Nanobody variants against Oscillibacter FlgN

The target was the FlgN protein from Oscillibacter: MSRIWEEALAELLALERRIFRKFNETLGITRELAEAVDREDQVSVKMLLSSRQAPLLELQELNAAVELKRCDLSGEDEAAFDRLITEHGAPQTPAEKEVAEQMALNRRILEQLAELDRRVNEKLCREKSVYRKR

The starting nanobody, numbered sequentially rather than by an antibody scheme, was: EVQLLESGGGEVQPGGSLRLSCAASGFSISTYTLSWYRQAPGKQREWVSVILISGGVRYAESVKGRFTISRDNAKNTLYLQMSSLRAEDTAVYYCTSVWYFSLSNGEITRYWGQGTLVTVKP

A model of the two together, with the target as the first chain:
Amino acid sequence: MSRIWEEALAELLALERRIFRKFNETLGITRELAEAVDREDQVSVKMLLSSRQAPLLELQELNAAVELKRCDLSGEDEAAFDRLITEHGAPQTPAEKEVAEQMALNRRILEQLAELDRRVNEKLCREKSVYRKR
Amino acid sequence: EVQLLESGGGEVQPGGSLRLSCAASGFSISTYTLSWYRQAPGKQREWVSVILISGGVRYAESVKGRFTISRDNAKNTLYLQMSSLRAEDTAVYYCTSVWYFSLSNGEITRYWGQGTLVTVKP
């Protein structure tokens, strides 16, 4: 394992941990949003939708940072990165295992967030469509 | 539903040019980092180019100076202008959204197109 690869793993882990925290932040806001939608509190819905934009944008920037780390790699390190990010990974070192475990946590949280967001958006889209069509 | 659809591939002579397109639907490309990858027969998929949310671009060394990545946010389409093509550029080219945050499927994943074949005759 190259020294460049070990440094990339440490940086990738830090990025994935920041992604985890932002997913948790976004999930919390989305739970509040779901409750506001259910009680038809339109002032809170508008405020919570707005509050959610910043962490969603930061998540996109963090994803870009992950790709930029890949762009700096070559040869065996590039191949190792690609193996690591697949489902199941196949980590070969303790450092790789730590990254793979954090990525798995991030997938699990994203699943919860995506399901909740889907339900919220279906309700918001249905309400908006009915109202505009009259 | 999120979809990426590549087009513009074909056969070309060495030194020729092609423009690849990637039409996105189900999301706005203006808020995502987008990349081109390619895979030659029997080889590992390799990164070609990336365009950042900010508009910054980067290229793999093997294509630098010959390929240009760009996007048209109004058409929701990513482009790869390829020139001075060589036999080693023969591959299936894929566009991808890098770690697309898709709430509909609940995954941290790349979205990949189906690919478009570029063949540079030897």

All structures and binding outcomes described here were computed, and none was measured.

The first design made the substitution R58K in CDR2. The starting nanobody, which served as the initial reference, had no reliable placement on the target, so no contacts could be assigned to R58. The mutant was predicted to bind less avidly than the reference. It could not be placed reliably either, leaving the loss without a structural explanation, and R58 was kept.

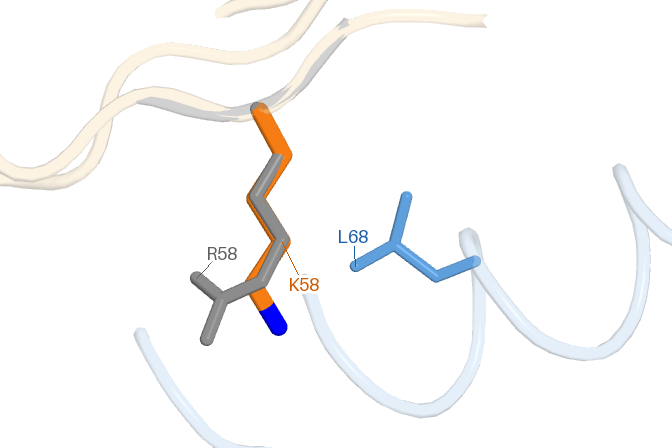
R58K near target L68, with the old binder laid onto the new pose, the old side chain gray, the new one orange and target residues blue. Only one of the repeated predictions is pictured each time, with dashes for its possible hydrogen bonds; some don't hold up in repeat predictions, and the text doesn't count them.

G106P changed a CDR3 glycine whose contacts were likewise unknown. By the model's reckoning, this variant was a stronger binder, and it became the reference. The nanobody now took up a defined position, with P106 resting against target L110 and A114. Proline restricts a backbone that glycine leaves flexible, so it may have steadied the loop while adding a nonpolar surface suited to this patch of helix.

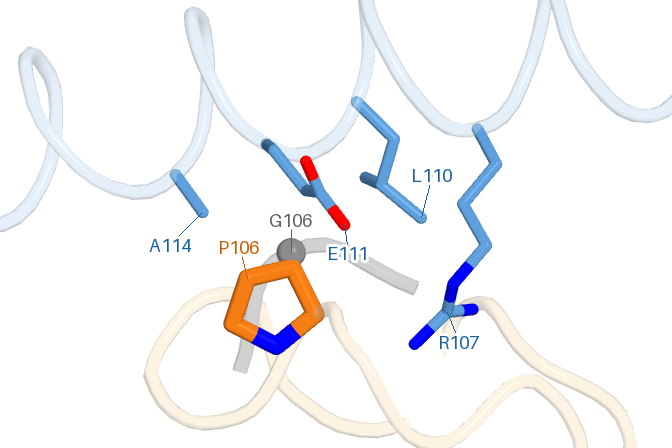
G106P with target R107, L110, E111 and A114.

R110Q replaced a CDR3 arginine that formed a salt bridge with target E67. The resulting nanobody was predicted to be a far looser binder than the reference, and it was set aside. The model no longer settled on a binding arrangement. Glutamine can form hydrogen bonds but has no charge, which suggested that the ionic pairing had helped to position the binder.

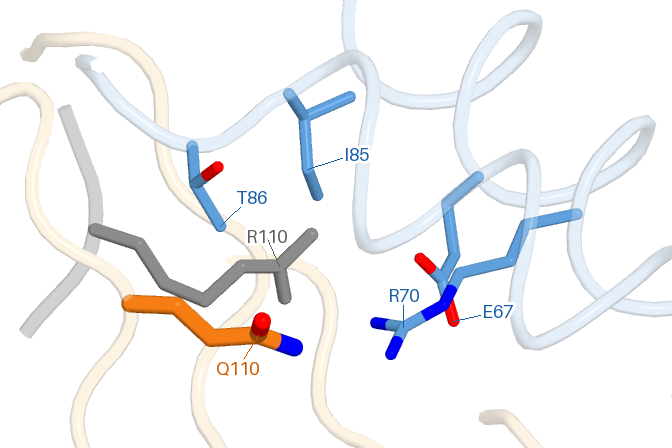
R110Q with target E67, R70, I85 and T86.

T33I + F101Y altered two loops. In CDR1, T33 lay against target A64, while in CDR3, F101 only grazed target Q60. With both substitutions, the complex was expected to be far more stable, and this design became the reference.

I33 packed against target E67. Y101 sat among target E16, I19, F23, N106 and L110, with a hydrogen bond to E16 and a backbone hydrogen bond to target N63. Elsewhere, binder L52 and W99 gained packing against target A64 and Q60 respectively, while binder R58 and Y100 lost theirs against target L68 and N63. A ring tipped with a hydroxyl plausibly suited a partly nonpolar site containing a glutamate, but neither substitution was tried alone, so the gain belonged to the pair.

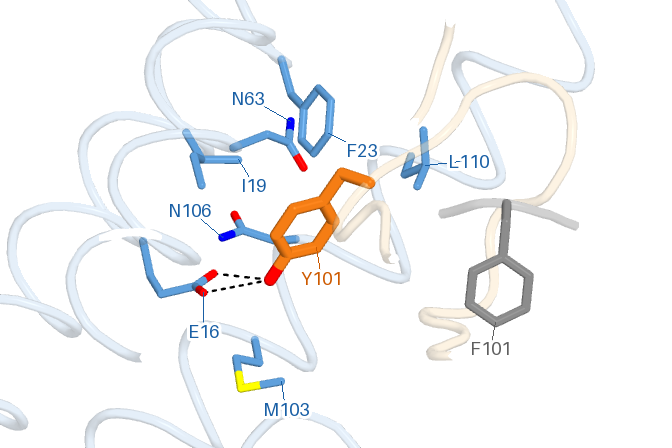
F101Y with target E16, I19, F23, N63, N106 and L110, the old binder laid onto the new pose.

Y100K replaced the neighbouring CDR3 tyrosine, which packed against target V66, E67, F81 and I85, hydrogen-bonded to E67 and made a backbone hydrogen bond to target N63. The predicted effect was a reduction in binding, so Y100 stayed. K100 kept the backbone bond and formed a salt bridge with target E16, but lacked the ring's contacts. Binder I33 gained target A64, while binder W99 and L103 lost their packing against target Q60 and A114. The new charge pair apparently did not repay the lost contacts.

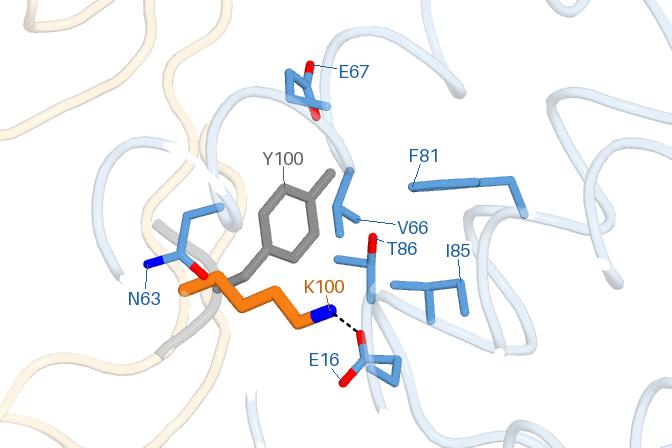
Y100K with target E16, N63, V66, E67, F81 and I85.

R110N returned to the CDR3 arginine, which in this reference paired with target E67 and lay against target R70 despite their shared positive charge. The mutant was expected to bind less avidly and was not kept. N110 made only a glancing contact with target T86. New contacts appeared elsewhere, including a salt bridge from binder R58 to target D72 and packing of binder Y101 against target R107, but they seemingly could not make up for the arginine's reach and charge.

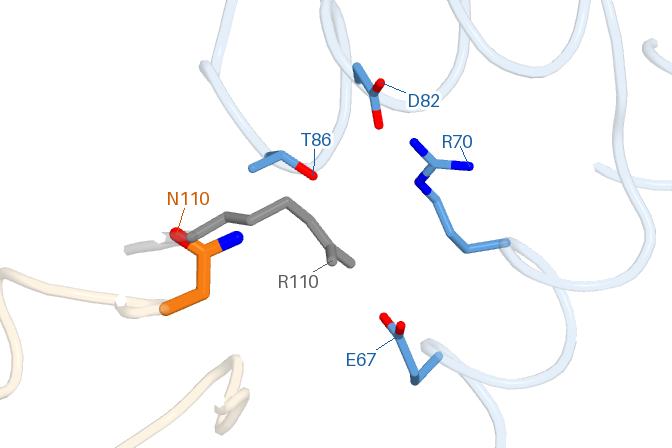
R110N with target E67, R70, D82 and T86.

L52Y put an aromatic ring in place of a CDR2 leucine that rested on target A64. The model judged the variant a weaker binder, and the reference stood. Y52 still rested on the same alanine, so the contacts did not explain the loss, although they showed that the added bulk found no new partner.

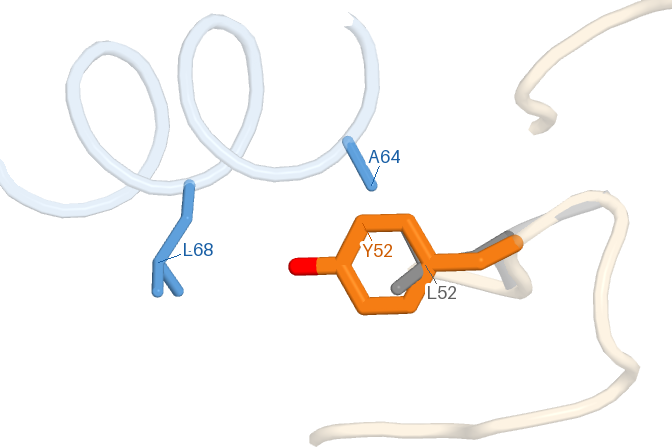
L52Y with target A64 and L68.

R110E reversed the charge of the CDR3 arginine that bridged to target E67 and leaned on target R70. The result was a far looser binder in the prediction, and R110 was retained. E110 packed against target T86 and made no salt bridge, even with target R70 in the vicinity. A carboxylate was probably unwelcome near the target's acidic E67 and D82, though the large loss with neutral glutamine suggested that repulsion was not the whole cause.

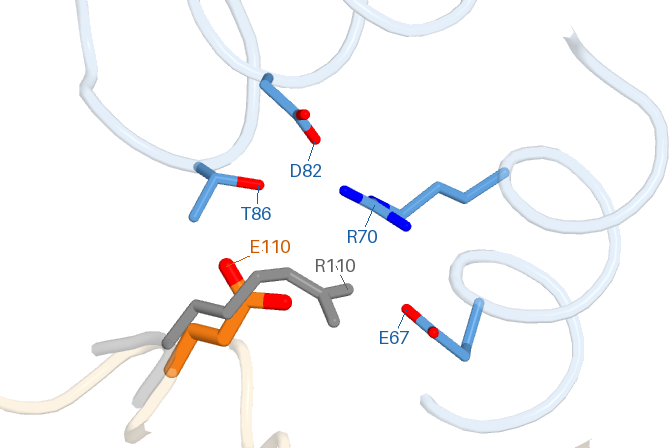
R110E with target E67, R70, D82 and T86.

Y100D put a short acidic side chain where the CDR3 tyrosine contacted target N63, V66, E67, F81 and I85. With this substitution, the modelled complex was far less stable, and the design was dropped. No dependable binding geometry emerged. Aspartate removed the ring, as lysine had, and may also have been repelled by target E16 and E67, which would account for the heavier penalty.

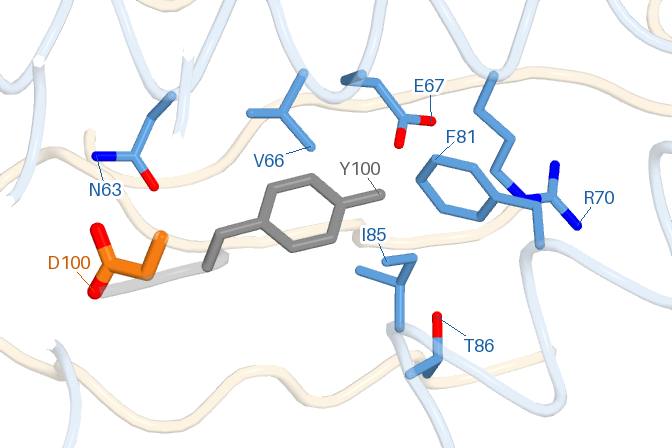
Y100D with target N63, V66, E67, F81 and I85, the variant laid onto the earlier design's pose.

W99H shrank a CDR3 residue that lay against target Q60 and N63. The computed effect on binding was a large improvement, and the design became the reference. H99 itself had no consistent contact with the target, but the interface around it shifted. Binder Y101 gained a hydrogen bond to target N106, and binder I33 gained packing against target A64. Binder Y100 exchanged its backbone hydrogen bond to target N63 for packing against that residue, and left target F81 and I85. The smaller ring may have let its neighbours seat better, although this mix of gains and losses did not fully explain so large a change.

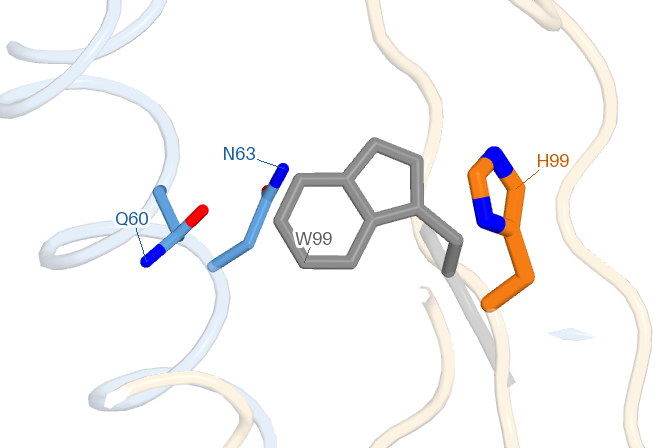
W99H with target Q60 and N63.

V98I added one carbon to a CDR3 valine that touched target E67. The mutant was predicted to bind about as well as the reference, which stayed unchanged. I98 touched the same glutamate and nothing new, suggesting that the site had room for a slightly larger branched side chain but offered no reward for it.

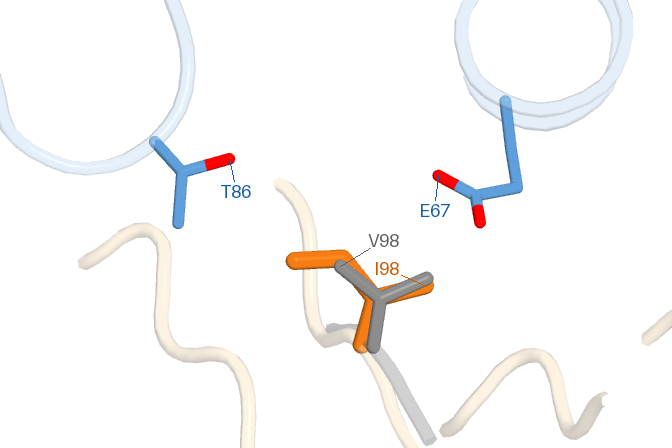
V98I with target E67 and T86.

I53P replaced a CDR2 isoleucine that packed against target Q60. By the model's estimate, the variant was a weaker binder, and it was not carried forward. P53 scarcely reached that glutamine. In addition, binder Y101 lost its hydrogen bond to target N106, and binder L103 lost contact with target L56. Reduced packing, a constrained CDR2 backbone or both may have shifted the nanobody enough to disturb CDR3.

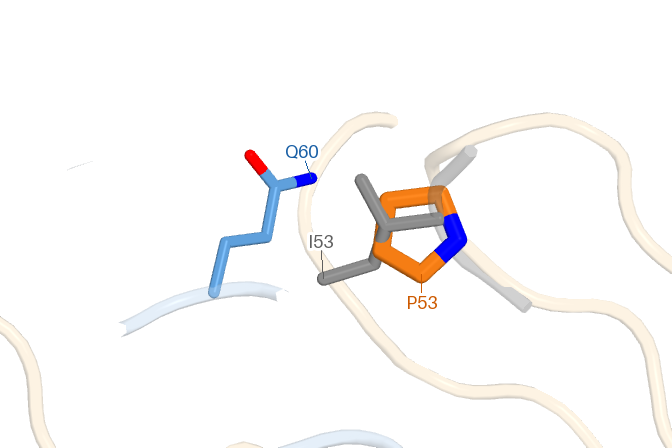
I53P with target Q60.

I53S + Y101N introduced smaller polar residues in CDR2 and CDR3. I53 had rested on target Q60, while Y101 had hydrogen-bonded to target E16, N106 and, through the backbone, N63, and packed against target F23, N106, R107 and L110. The resulting binder was predicted to be looser than the reference, and neither substitution was kept. S53 merely brushed target Q60, and N101 retained only the contact with target L110. Emptying the tyrosine's site was a plausible cause, but its share could not be separated from that of the serine.

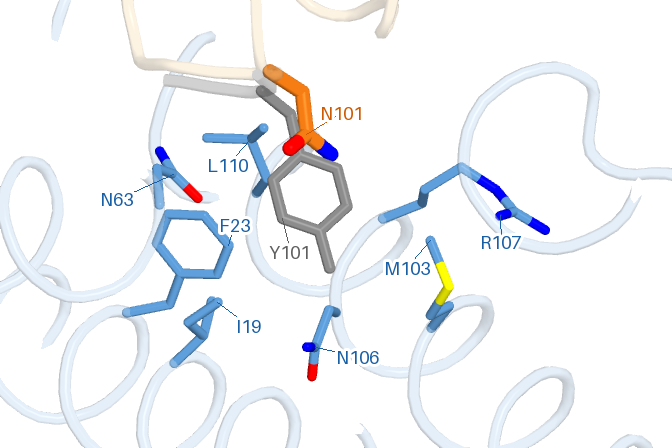
Y101N with target I19, F23, N63, N106, R107 and L110.

I53V trimmed one carbon from the CDR2 isoleucine beside target Q60. The complex was expected to be about as stable as before, and the reference kept I53. V53 preserved the packing that proline and serine had largely given up, consistent with a branched nonpolar side chain of either size being sufficient here.

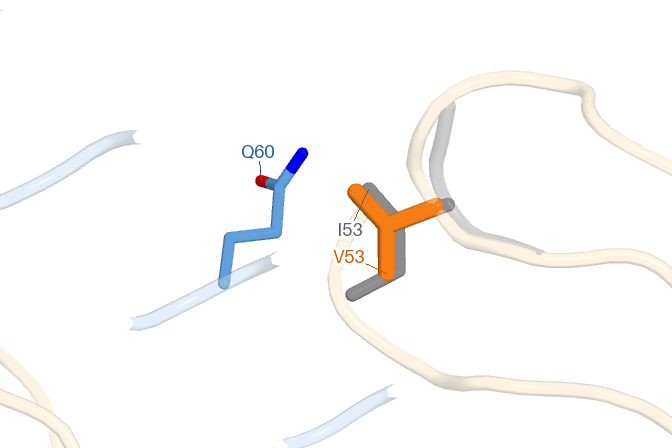
I53V with target Q60.

R58E + R110T removed two arginines. In CDR2, R58 had only marginal contact with target L68, whereas in CDR3, R110 by now formed salt bridges with target E67 and D82 and lay against target R70. The predicted effect was a large reduction in binding, and the reference stood. The variant could not be placed on the target with any certainty. Loss of the salt bridges fitted the other results at binder position 110, but R58E could also have contributed.

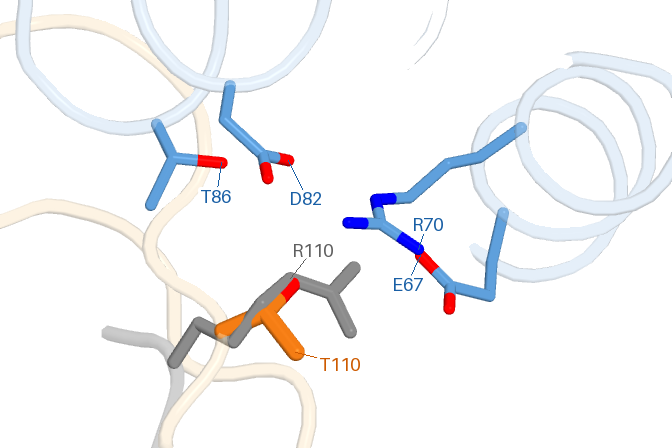
R110T with target E67, R70, D82 and T86, the variant laid onto the earlier design's pose.

Y100R replaced the CDR3 tyrosine that, in this reference, packed against target N63, V66 and E67 and hydrogen-bonded to E67. The mutant was expected to bind much as the reference did, and Y100 was retained. R100 formed a salt bridge with target E16 and a hydrogen bond with target N63, and packed against target N63 and V66. Lysine had reached the same glutamate without such packing, so arginine's broader side chain may have been the better stand-in for a ring. The comparison was imperfect, because lysine had been tried before W99H was adopted.

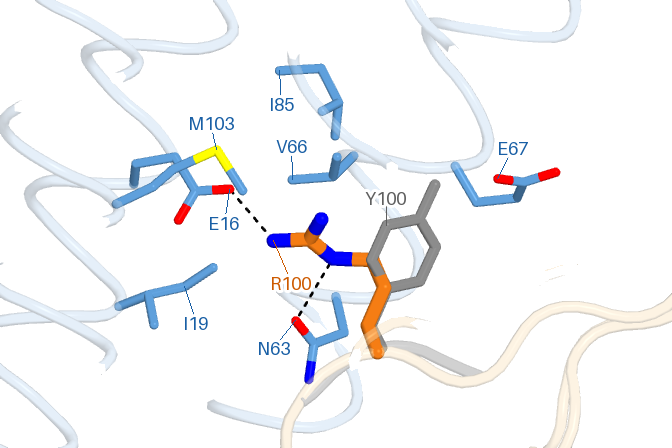
Y100R with target E16, N63, V66 and E67.

The best design overall carried T33I + W99H + F101Y + G106P. It was predicted to bind far better than the starting nanobody, with a confidently modelled interface.

Its sequence was: EVQLLESGGGEVQPGGSLRLSCAASGFSISTYILSWYRQAPGKQREWVSVILISGGVRYAESVKGRFTISRDNAKNTLYLQMSSLRAEDTAVYYCTSVHYYSLSNPEITRYWGQGTLVTVKP

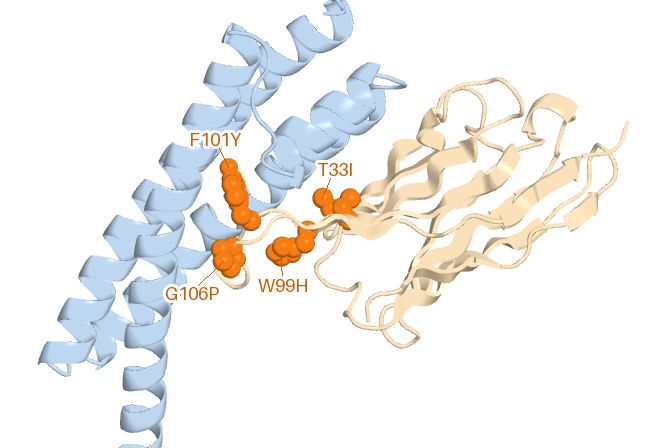
The whole final complex, with the target pale blue, the binder pale orange and the side chains that differ from the start as orange spheres.

The predictions favored a binder that engaged this target's helices mainly through CDR3. Binder position 110 did best with arginine, long and positive enough to pair with target E67 and D82. Tyrosine at binder position 101, adopted together with isoleucine at 33, combined packing against target F23 and L110 with hydrogen bonds to target E16 and N106. Binder position 100 suited a large side chain, tyrosine or arginine, that could pack against target V66. In the same loop, proline was favored over glycine at 106 and histidine over tryptophan at 99, possibly for their influence on its shape.

Branched nonpolar residues supported this core, with isoleucine or valine serving at binder positions 53 and 98 and leucine preferred to tyrosine at 52. Other modelled contacts were never tested by substitution, among them binder L103 against target L56, L113, A114 and D117, and framework Y37, R45 and W47 against target R70, E78 and C71 respectively. The predictions argued against lysine at binder position 100 and proline at 53, and most strongly against giving up the binder's R110 or placing an acidic side chain at 100 or 110.